The target is a bacterial UPF0033 domain-containing protein, possibly just one domain of it. The site spans a helix, neighboring strands and loops, and the binder is a nanobody. All structures and binding effects described here are computed, and none has been measured.

Target sequence: MSEEIKVDKVMDLKGLPCPMPILKVTKGIKEVEIGQVIEVWSTDPGSINDFPSWARTRGHEILKIDPNGTVTKFYIKRLV

Starting nanobody: EVQLVESGGGLVQAGGSLRLSCVASGITLDNGLEAWYRQPPGNERDWVATIVNHFPVYADSVKGRFTVSRDNAKNTLYLQMNSLEPEDTATYYCWDGRAIIWGQGTLVTVSS

Predicted complex (target, then binder):
Amino acid sequence: MSEEIKVDKVMDLKGLPCPMPILKVTKGIKEVEIGQVIEVWSTDPGSINDFPSWARTRGHEILKIDPNGTVTKFYIKRLV
Amino acid sequence: EVQLVESGGGLVQAGGSLRLSCVASGITLDNGLEAWYRQPPGNERDWVATIVNHFPVYADSVKGRFTVSRDNAKNTLYLQMNSLEPEDTATYYCWDGRAIIWGQGTLVTVSS
Repeated sequence: MSEEIKVDKVMDLKGLPCPMPILKVTKGIKEVEIGQVIEVWSTDPGSINDFPSWARTRGHEILKIDPNGTVTKFYIKRLV
Repeated sequence: EVQLVESGGGLVQAGGSLRLSCVASGITLDNGLEAWYRQPPGNERDWVATIVNHFPVYADSVKGRFTVSRDNAKNTLYLQMNSLEPEDTATYYCWDGRAIIWGQGTLVTVSS
């Protein structure tokens, strides 16, 4: 049985080019409580490559990266 | 033609290990977005692990037991599976997010 992640906020960033997805997620992660999860939708290859290091630098945890079709979904838990 | 070919599946006893390979042709995997999924018999496909560049992320059910890696020289994605359990029985598929393509799958059967 697949594991389900409880998502507290969805951010649709499809079609936004670098650096917009990173800038918006930086703001959006602060809109959930510590321990909560955002689900981020991105299509930009540059931002997709940058999200893991962004999360590590900001002190958050990536729980799942689902490259679903043409859209990659990041599940990011706010830790700080 | 872009193609992903999985191999390394088979029958293994619980507690055992297997390494799956996914050889890519027609695309280069380096700096890429690749993932492993699995489909247990009679069930939906489940996410197992993703690697973005060199950063792996795992499903909780496999964390600490499975390791995804990429060998750029061989254009191959790997899944090292340790401490296998019967619930790991599934057809395992590799996925490439840039080419938006599945492999054909390799069956892993874990007996108790």

Numbering runs sequentially along each chain, without an antibody scheme. Each step mutates the incumbent, the best design so far, and is compared with it.

Binder Glu34, in CDR1, has no steady contact with the target. What does p.Glu34His do? Predicted affinity is essentially unchanged, and the starting design remains the incumbent. His34 makes no lasting contact either. Elsewhere, binder Phe55 gains target Ile62, while binder Val52 loses target Ile48 and Ile65.

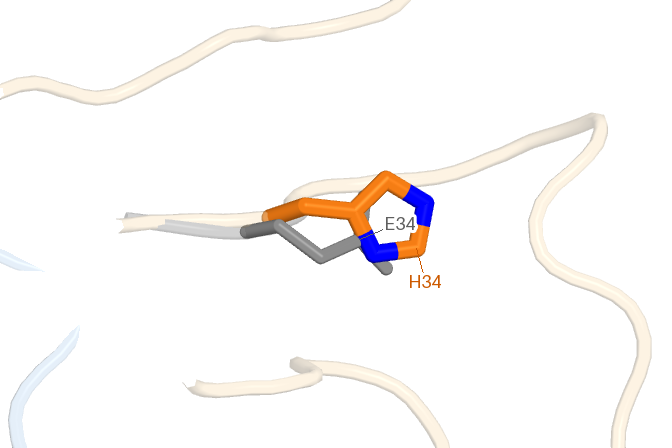
The p.Glu34His mutation, with no target residue near enough to draw; close-ups show old side chains in gray, new ones in orange and target residues in blue. Here and below, any dashes link polar atoms that lie close in one sampled model; the text follows the consensus of the predictions, so the two can differ.

In CDR2, Thr50 lies against target Ile65 and hydrogen-bonds to its backbone. How does p.Thr50Tyr fare? It is computed to be strongly unfavorable and is dropped. The model cannot place the variant reliably, probably because a bulky ring does not fit where a short hydroxyl side chain meets the target strand.

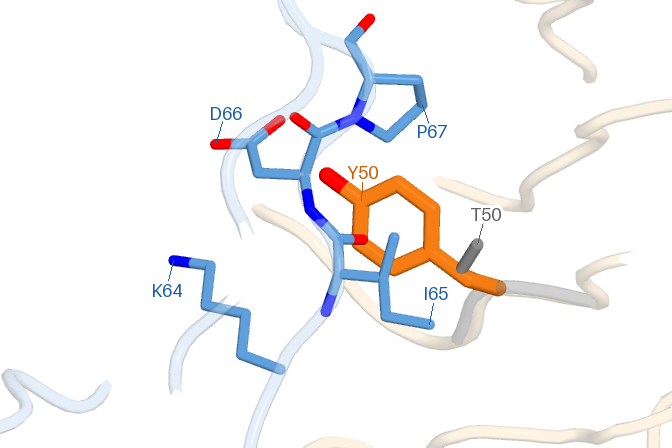
The p.Thr50Tyr variant overlaid on the earlier pose, with target Lys64, Ile65, Asp66 and Pro67.

Gly32, in CDR1, has no side chain and no stable contact. What follows from p.Gly32Tyr? Predicted affinity increases, and this becomes the incumbent. Tyr32 rests on target Pro45 and Ile48, while binder Val52 shifts from target Ile48 to Asn49. The ring probably helps by covering nonpolar helix surface that glycine cannot reach.

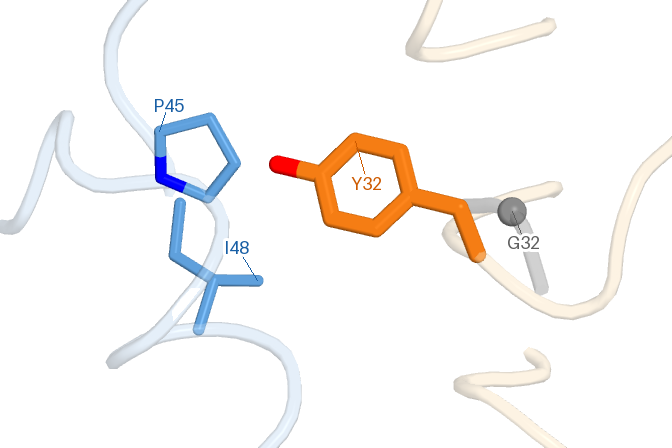
The p.Gly32Tyr mutation beside target Pro45 and Ile48.

Ala59, in CDR2, only grazes target Glu3, and binder Glu34 still has no steady partner. What happens when p.Ala59Leu is paired with p.Glu34His? The pair is favored by the calculation, and both mutations are kept. Leu59 packs against Glu3, plausibly along its methylene groups, while His34 makes no steady contact. Since His34 was neutral earlier, leucine is the likelier contributor, though it is not tested alone.

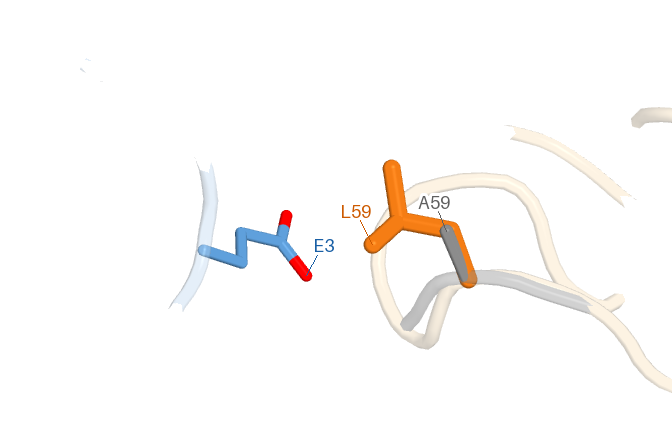
The p.Ala59Leu mutation beside target Glu3.

Trp95, in CDR3, covers target Pro67 and Gly69. What is the effect of p.Trp95Leu? The variant is predicted to bind about as well, so the incumbent stands. Leu95 keeps Pro67 but loses Gly69, suggesting that nonpolar contact with the proline matters more than the full reach of the indole.

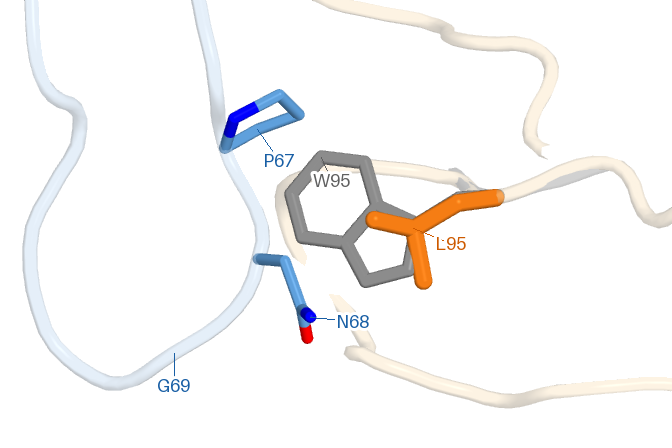
The p.Trp95Leu mutation with target Pro67, Asn68 and Gly69.

Binder Leu59 now sits against target Glu3. Where does p.Leu59Pro lead? Predicted affinity decreases sharply, and leucine stays. No dependable pose emerges. Proline removes a backbone NH and restricts the chain, so it may distort this stretch of the binder as well as shorten the reach toward Glu3.

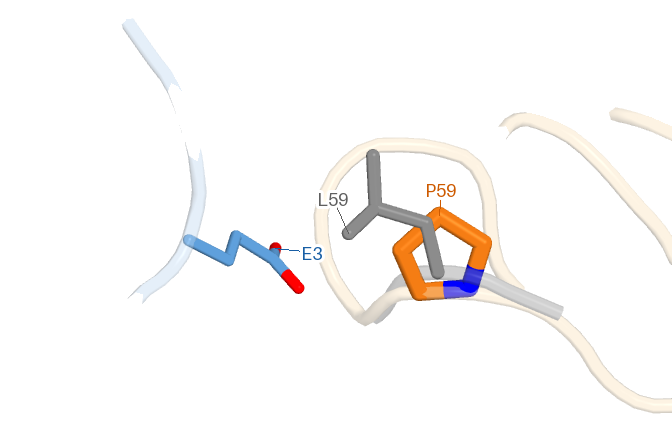
The p.Leu59Pro mutation beside target Glu3.

Pro56, in CDR2, has no persistent target contact. How does the model respond to p.Pro56Thr? The variant is predicted to bind better and becomes the incumbent. Thr56 has no steady contact either, but binder Tyr32 gains target Asn49 and binder Phe55 gains target Ile65. Binder Asp46, Val52 and Val57 lose target Ser2, Pro52 and Ile62, respectively. The effect appears indirect, perhaps because a freer backbone lets CDR2 settle differently.

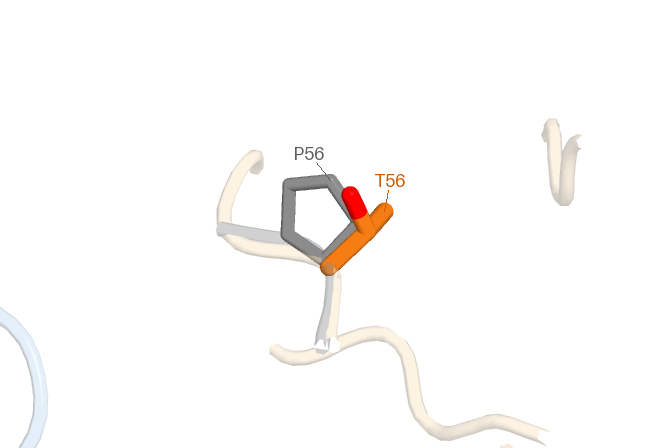
The p.Pro56Thr mutation, with no target residue close enough to draw.

Binder Thr50 still packs and hydrogen-bonds at target Ile65, while Gly97, in CDR3, has no steady contact. What comes of p.Thr50Ser with p.Gly97Ala? The combination is disfavored by the calculation and is discarded. Ser50 keeps the hydrogen bond but loses the packing, and Ala97 just brushes target Pro67. Among other shifts, binder Tyr32 loses target Asn49 and binder Ser61 loses a backbone hydrogen bond to target Glu3. This pair cannot show which mutation is responsible.

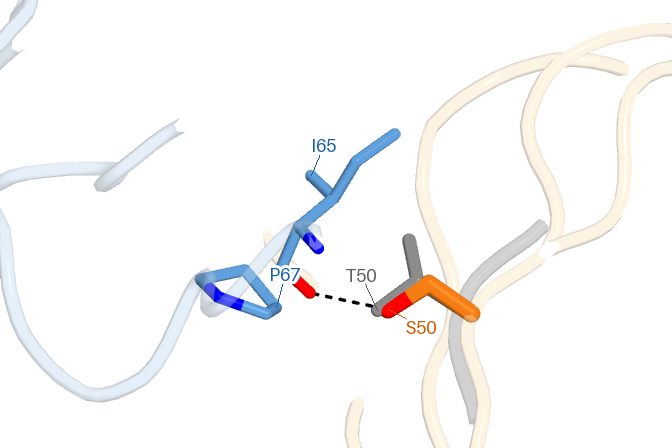
The p.Thr50Ser mutation with target Ile65 and Pro67.

Also in CDR3, Ile100 leans on target Thr70. What if p.Ile100His accompanies p.Gly97Ala, at the glycine that lacks a partner? The variant is less likely to bind, by the model, and the incumbent stays. His100 only skims target Gly69 and Thr70, and Ala97 skims Pro67. Binder Trp95 gains a hydrogen bond to the backbone of target Pro67 and contact with Asn68, but binder Leu33 loses target Ile48. Again, the two mutations' effects cannot be separated.

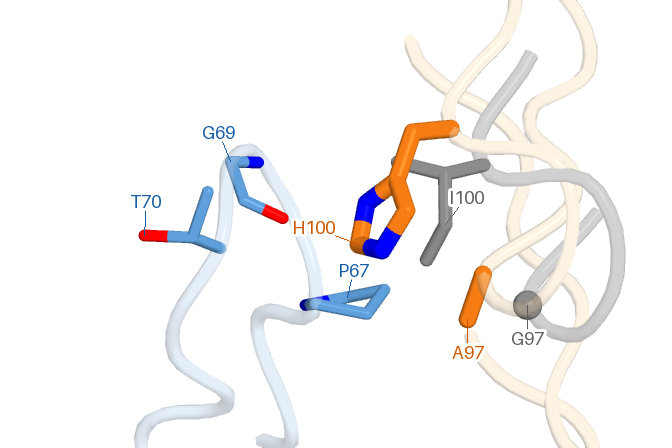
The p.Ile100His and p.Gly97Ala mutations with target Pro67, Gly69 and Thr70.

Phe55, in CDR2, touches target Pro52, Ile62 and Ile65. How does p.Phe55Leu compare? It is predicted to bind much worse and is not kept. Leu55 retains only Pro52. Binder Val52 and Val57 pick up target Ile48 and Ile62, respectively, while binder Tyr32 loses target Asn49. The broad ring seems to bridge helix and strand in a way that leucine, though also hydrophobic, cannot.

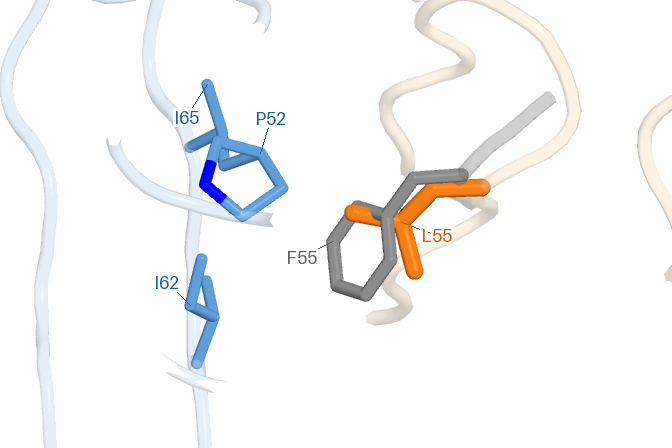
The p.Phe55Leu mutation with target Pro52, Ile62 and Ile65.

Binder Gly97 has no regular contact in the incumbent. What does p.Gly97Ala do on its own? Predicted affinity falls steeply, so glycine stays. Ala97 forms no steady contact, and binder Tyr32 loses target Asn49. The contacts explain little of so large a loss; CDR3 may need a backbone conformation that glycine adopts more easily. This mutation could account for both earlier paired losses, so Ser50 and His100 cannot be assumed harmful.

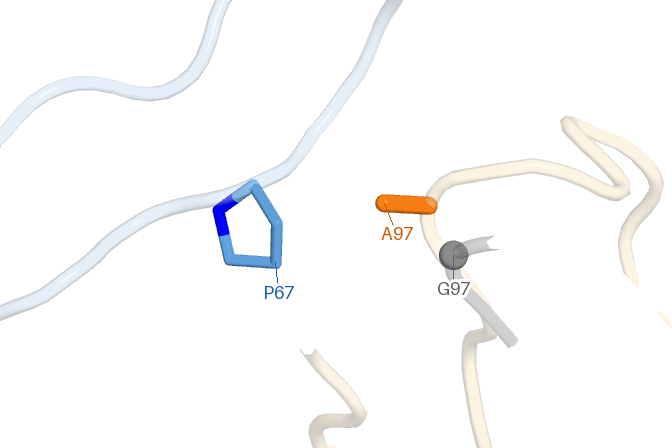
The p.Gly97Ala mutation near target Pro67.

Binder Ile100 rests on target Thr70. What results from p.Ile100Val? The calculation finds little difference, and the incumbent is retained. Val100 contacts target Gly69 instead, so this loop appears to accept either branched nonpolar side chain.

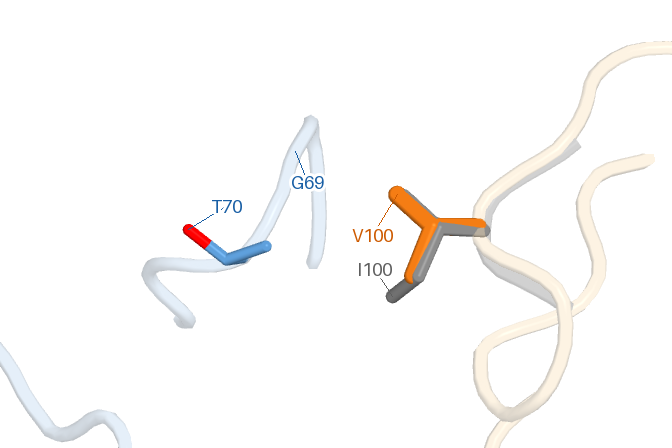
The p.Ile100Val mutation with target Gly69 and Thr70.

Neither Asn31 in CDR1 nor Gly97 in CDR3 touches the target consistently. How do p.Asn31Asp and p.Gly97Ala fare together? They are strongly disfavored by the calculation, and neither is kept. Asp31 only just reaches target Asn49, and Ala97 has no steady partner. Binder Trp95 gains target Asn68, while binder Tyr32 loses target Ile48. Ala97 alone gives a large loss too, leaving the aspartate's effect unknown.

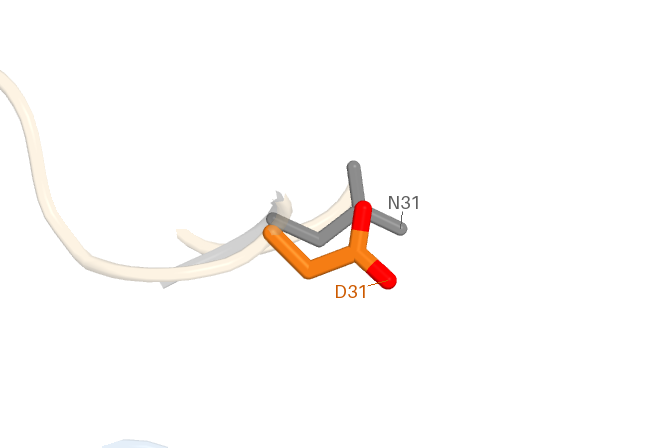
The p.Asn31Asp mutation, with no target residue within drawing range.

Leu33, in CDR1, spans target Ile48 and Pro67, and Val52, in CDR2, meets target Asn49. What is the result of p.Leu33Asn with p.Val52Leu? The variant is far less likely to bind, by the model, and is set aside. Its position on the target is uncertain. A polar amide between two nonpolar residues may be costly, or the longer leucine may crowd the helix, but neither mutation is isolated.

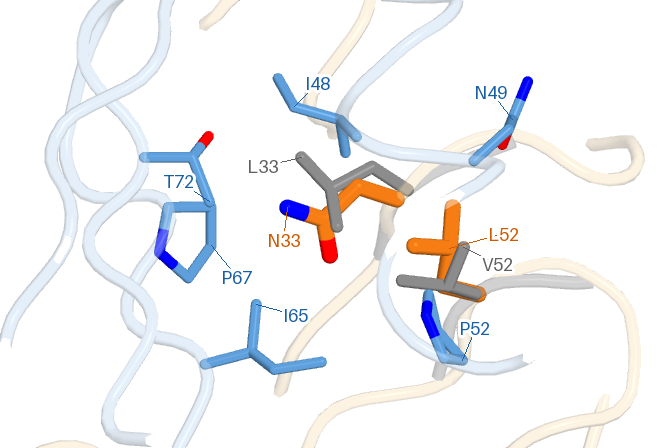
The p.Leu33Asn and p.Val52Leu variant overlaid on the earlier pose, with target Ile48, Asn49, Pro52, Ile65, Pro67 and Thr72.

Binder Tyr32 covers target Pro45, Ile48 and Asn49, and binder Leu59 contacts target Glu3. What do p.Tyr32Lys and p.Leu59Val do together? Predicted affinity decreases, and the incumbent holds. Val59 still packs against Glu3, but Lys32 has no steady contact. Losing the ring from the helix is the likelier cause, as a flexible, charged chain suits that surface poorly, though valine may contribute.

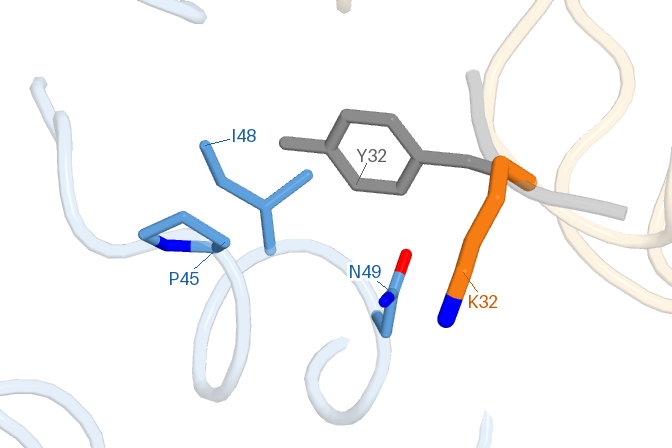
The p.Tyr32Lys mutation with target Pro45, Ile48 and Asn49.

Binder Trp95 lies over target Pro67 and Gly69. What does p.Trp95Glu bring? It is computed to be highly unfavorable and is rejected. The model finds no convincing arrangement for the complex. Because leucine is tolerated here, the likely problem is a charge placed against nonpolar proline, more than the smaller size.

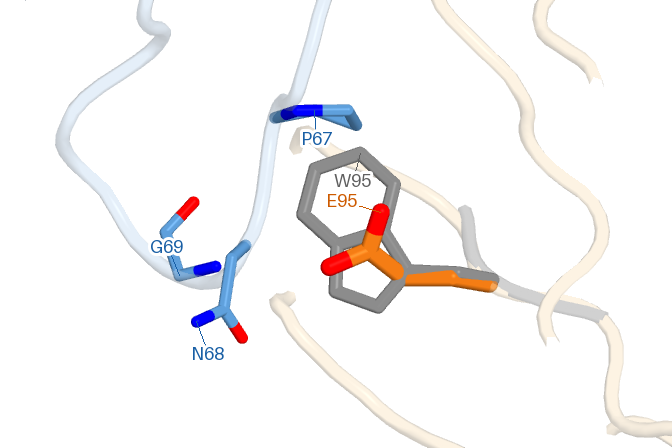
The p.Trp95Glu variant overlaid on the earlier pose, with target Pro67, Asn68 and Gly69.

The best design overall carries p.Gly32Tyr, p.Glu34His, p.Pro56Thr and p.Ala59Leu. It is predicted to bind far better than the start, and its interface is modelled with confidence.

Final nanobody: EVQLVESGGGLVQAGGSLRLSCVASGITLDNYLHAWYRQPPGNERDWVATIVNHFTVYLDSVKGRFTVSRDNAKNTLYLQMNSLEPEDTATYYCWDGRAIIWGQGTLVTVSS

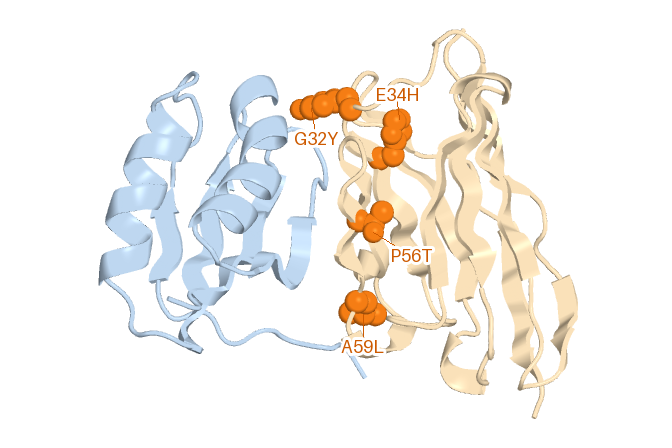
The final complex, with the target pale blue, the binder pale orange and side chains that differ from the start as orange spheres.

For this target, the predictions favor nonpolar coverage anchored by hydrogen bonds. They favor aromatic rings at binder position 32, over target Pro45, Ile48 and Asn49, and at 55, across target Pro52, Ile62 and Ile65. Target Pro67 suits nonpolar partners: binder Leu33, Ala35 and either tryptophan or leucine at 95. Isoleucine or valine serves at binder position 100, and leucine at 59 covers target Glu3.

In the modelled interface, binder Thr50 and framework Trp47 hydrogen-bond to the backbone of target Ile65, while framework Tyr37 bonds to target Asp66 and Asn68, and framework Ser61 to target Glu3. These positions are untested, apart from 50, where a small hydroxyl side chain appears to fit. The calculations also favor Thr56 and Gly97 in the binder, although neither makes steady contact. They argue against a bulky ring at 50, proline at 59, leucine at 55, alanine at 97 and a negative charge at 95, and less certainly against lysine at 32 and the pairing of Asn33 with Leu52.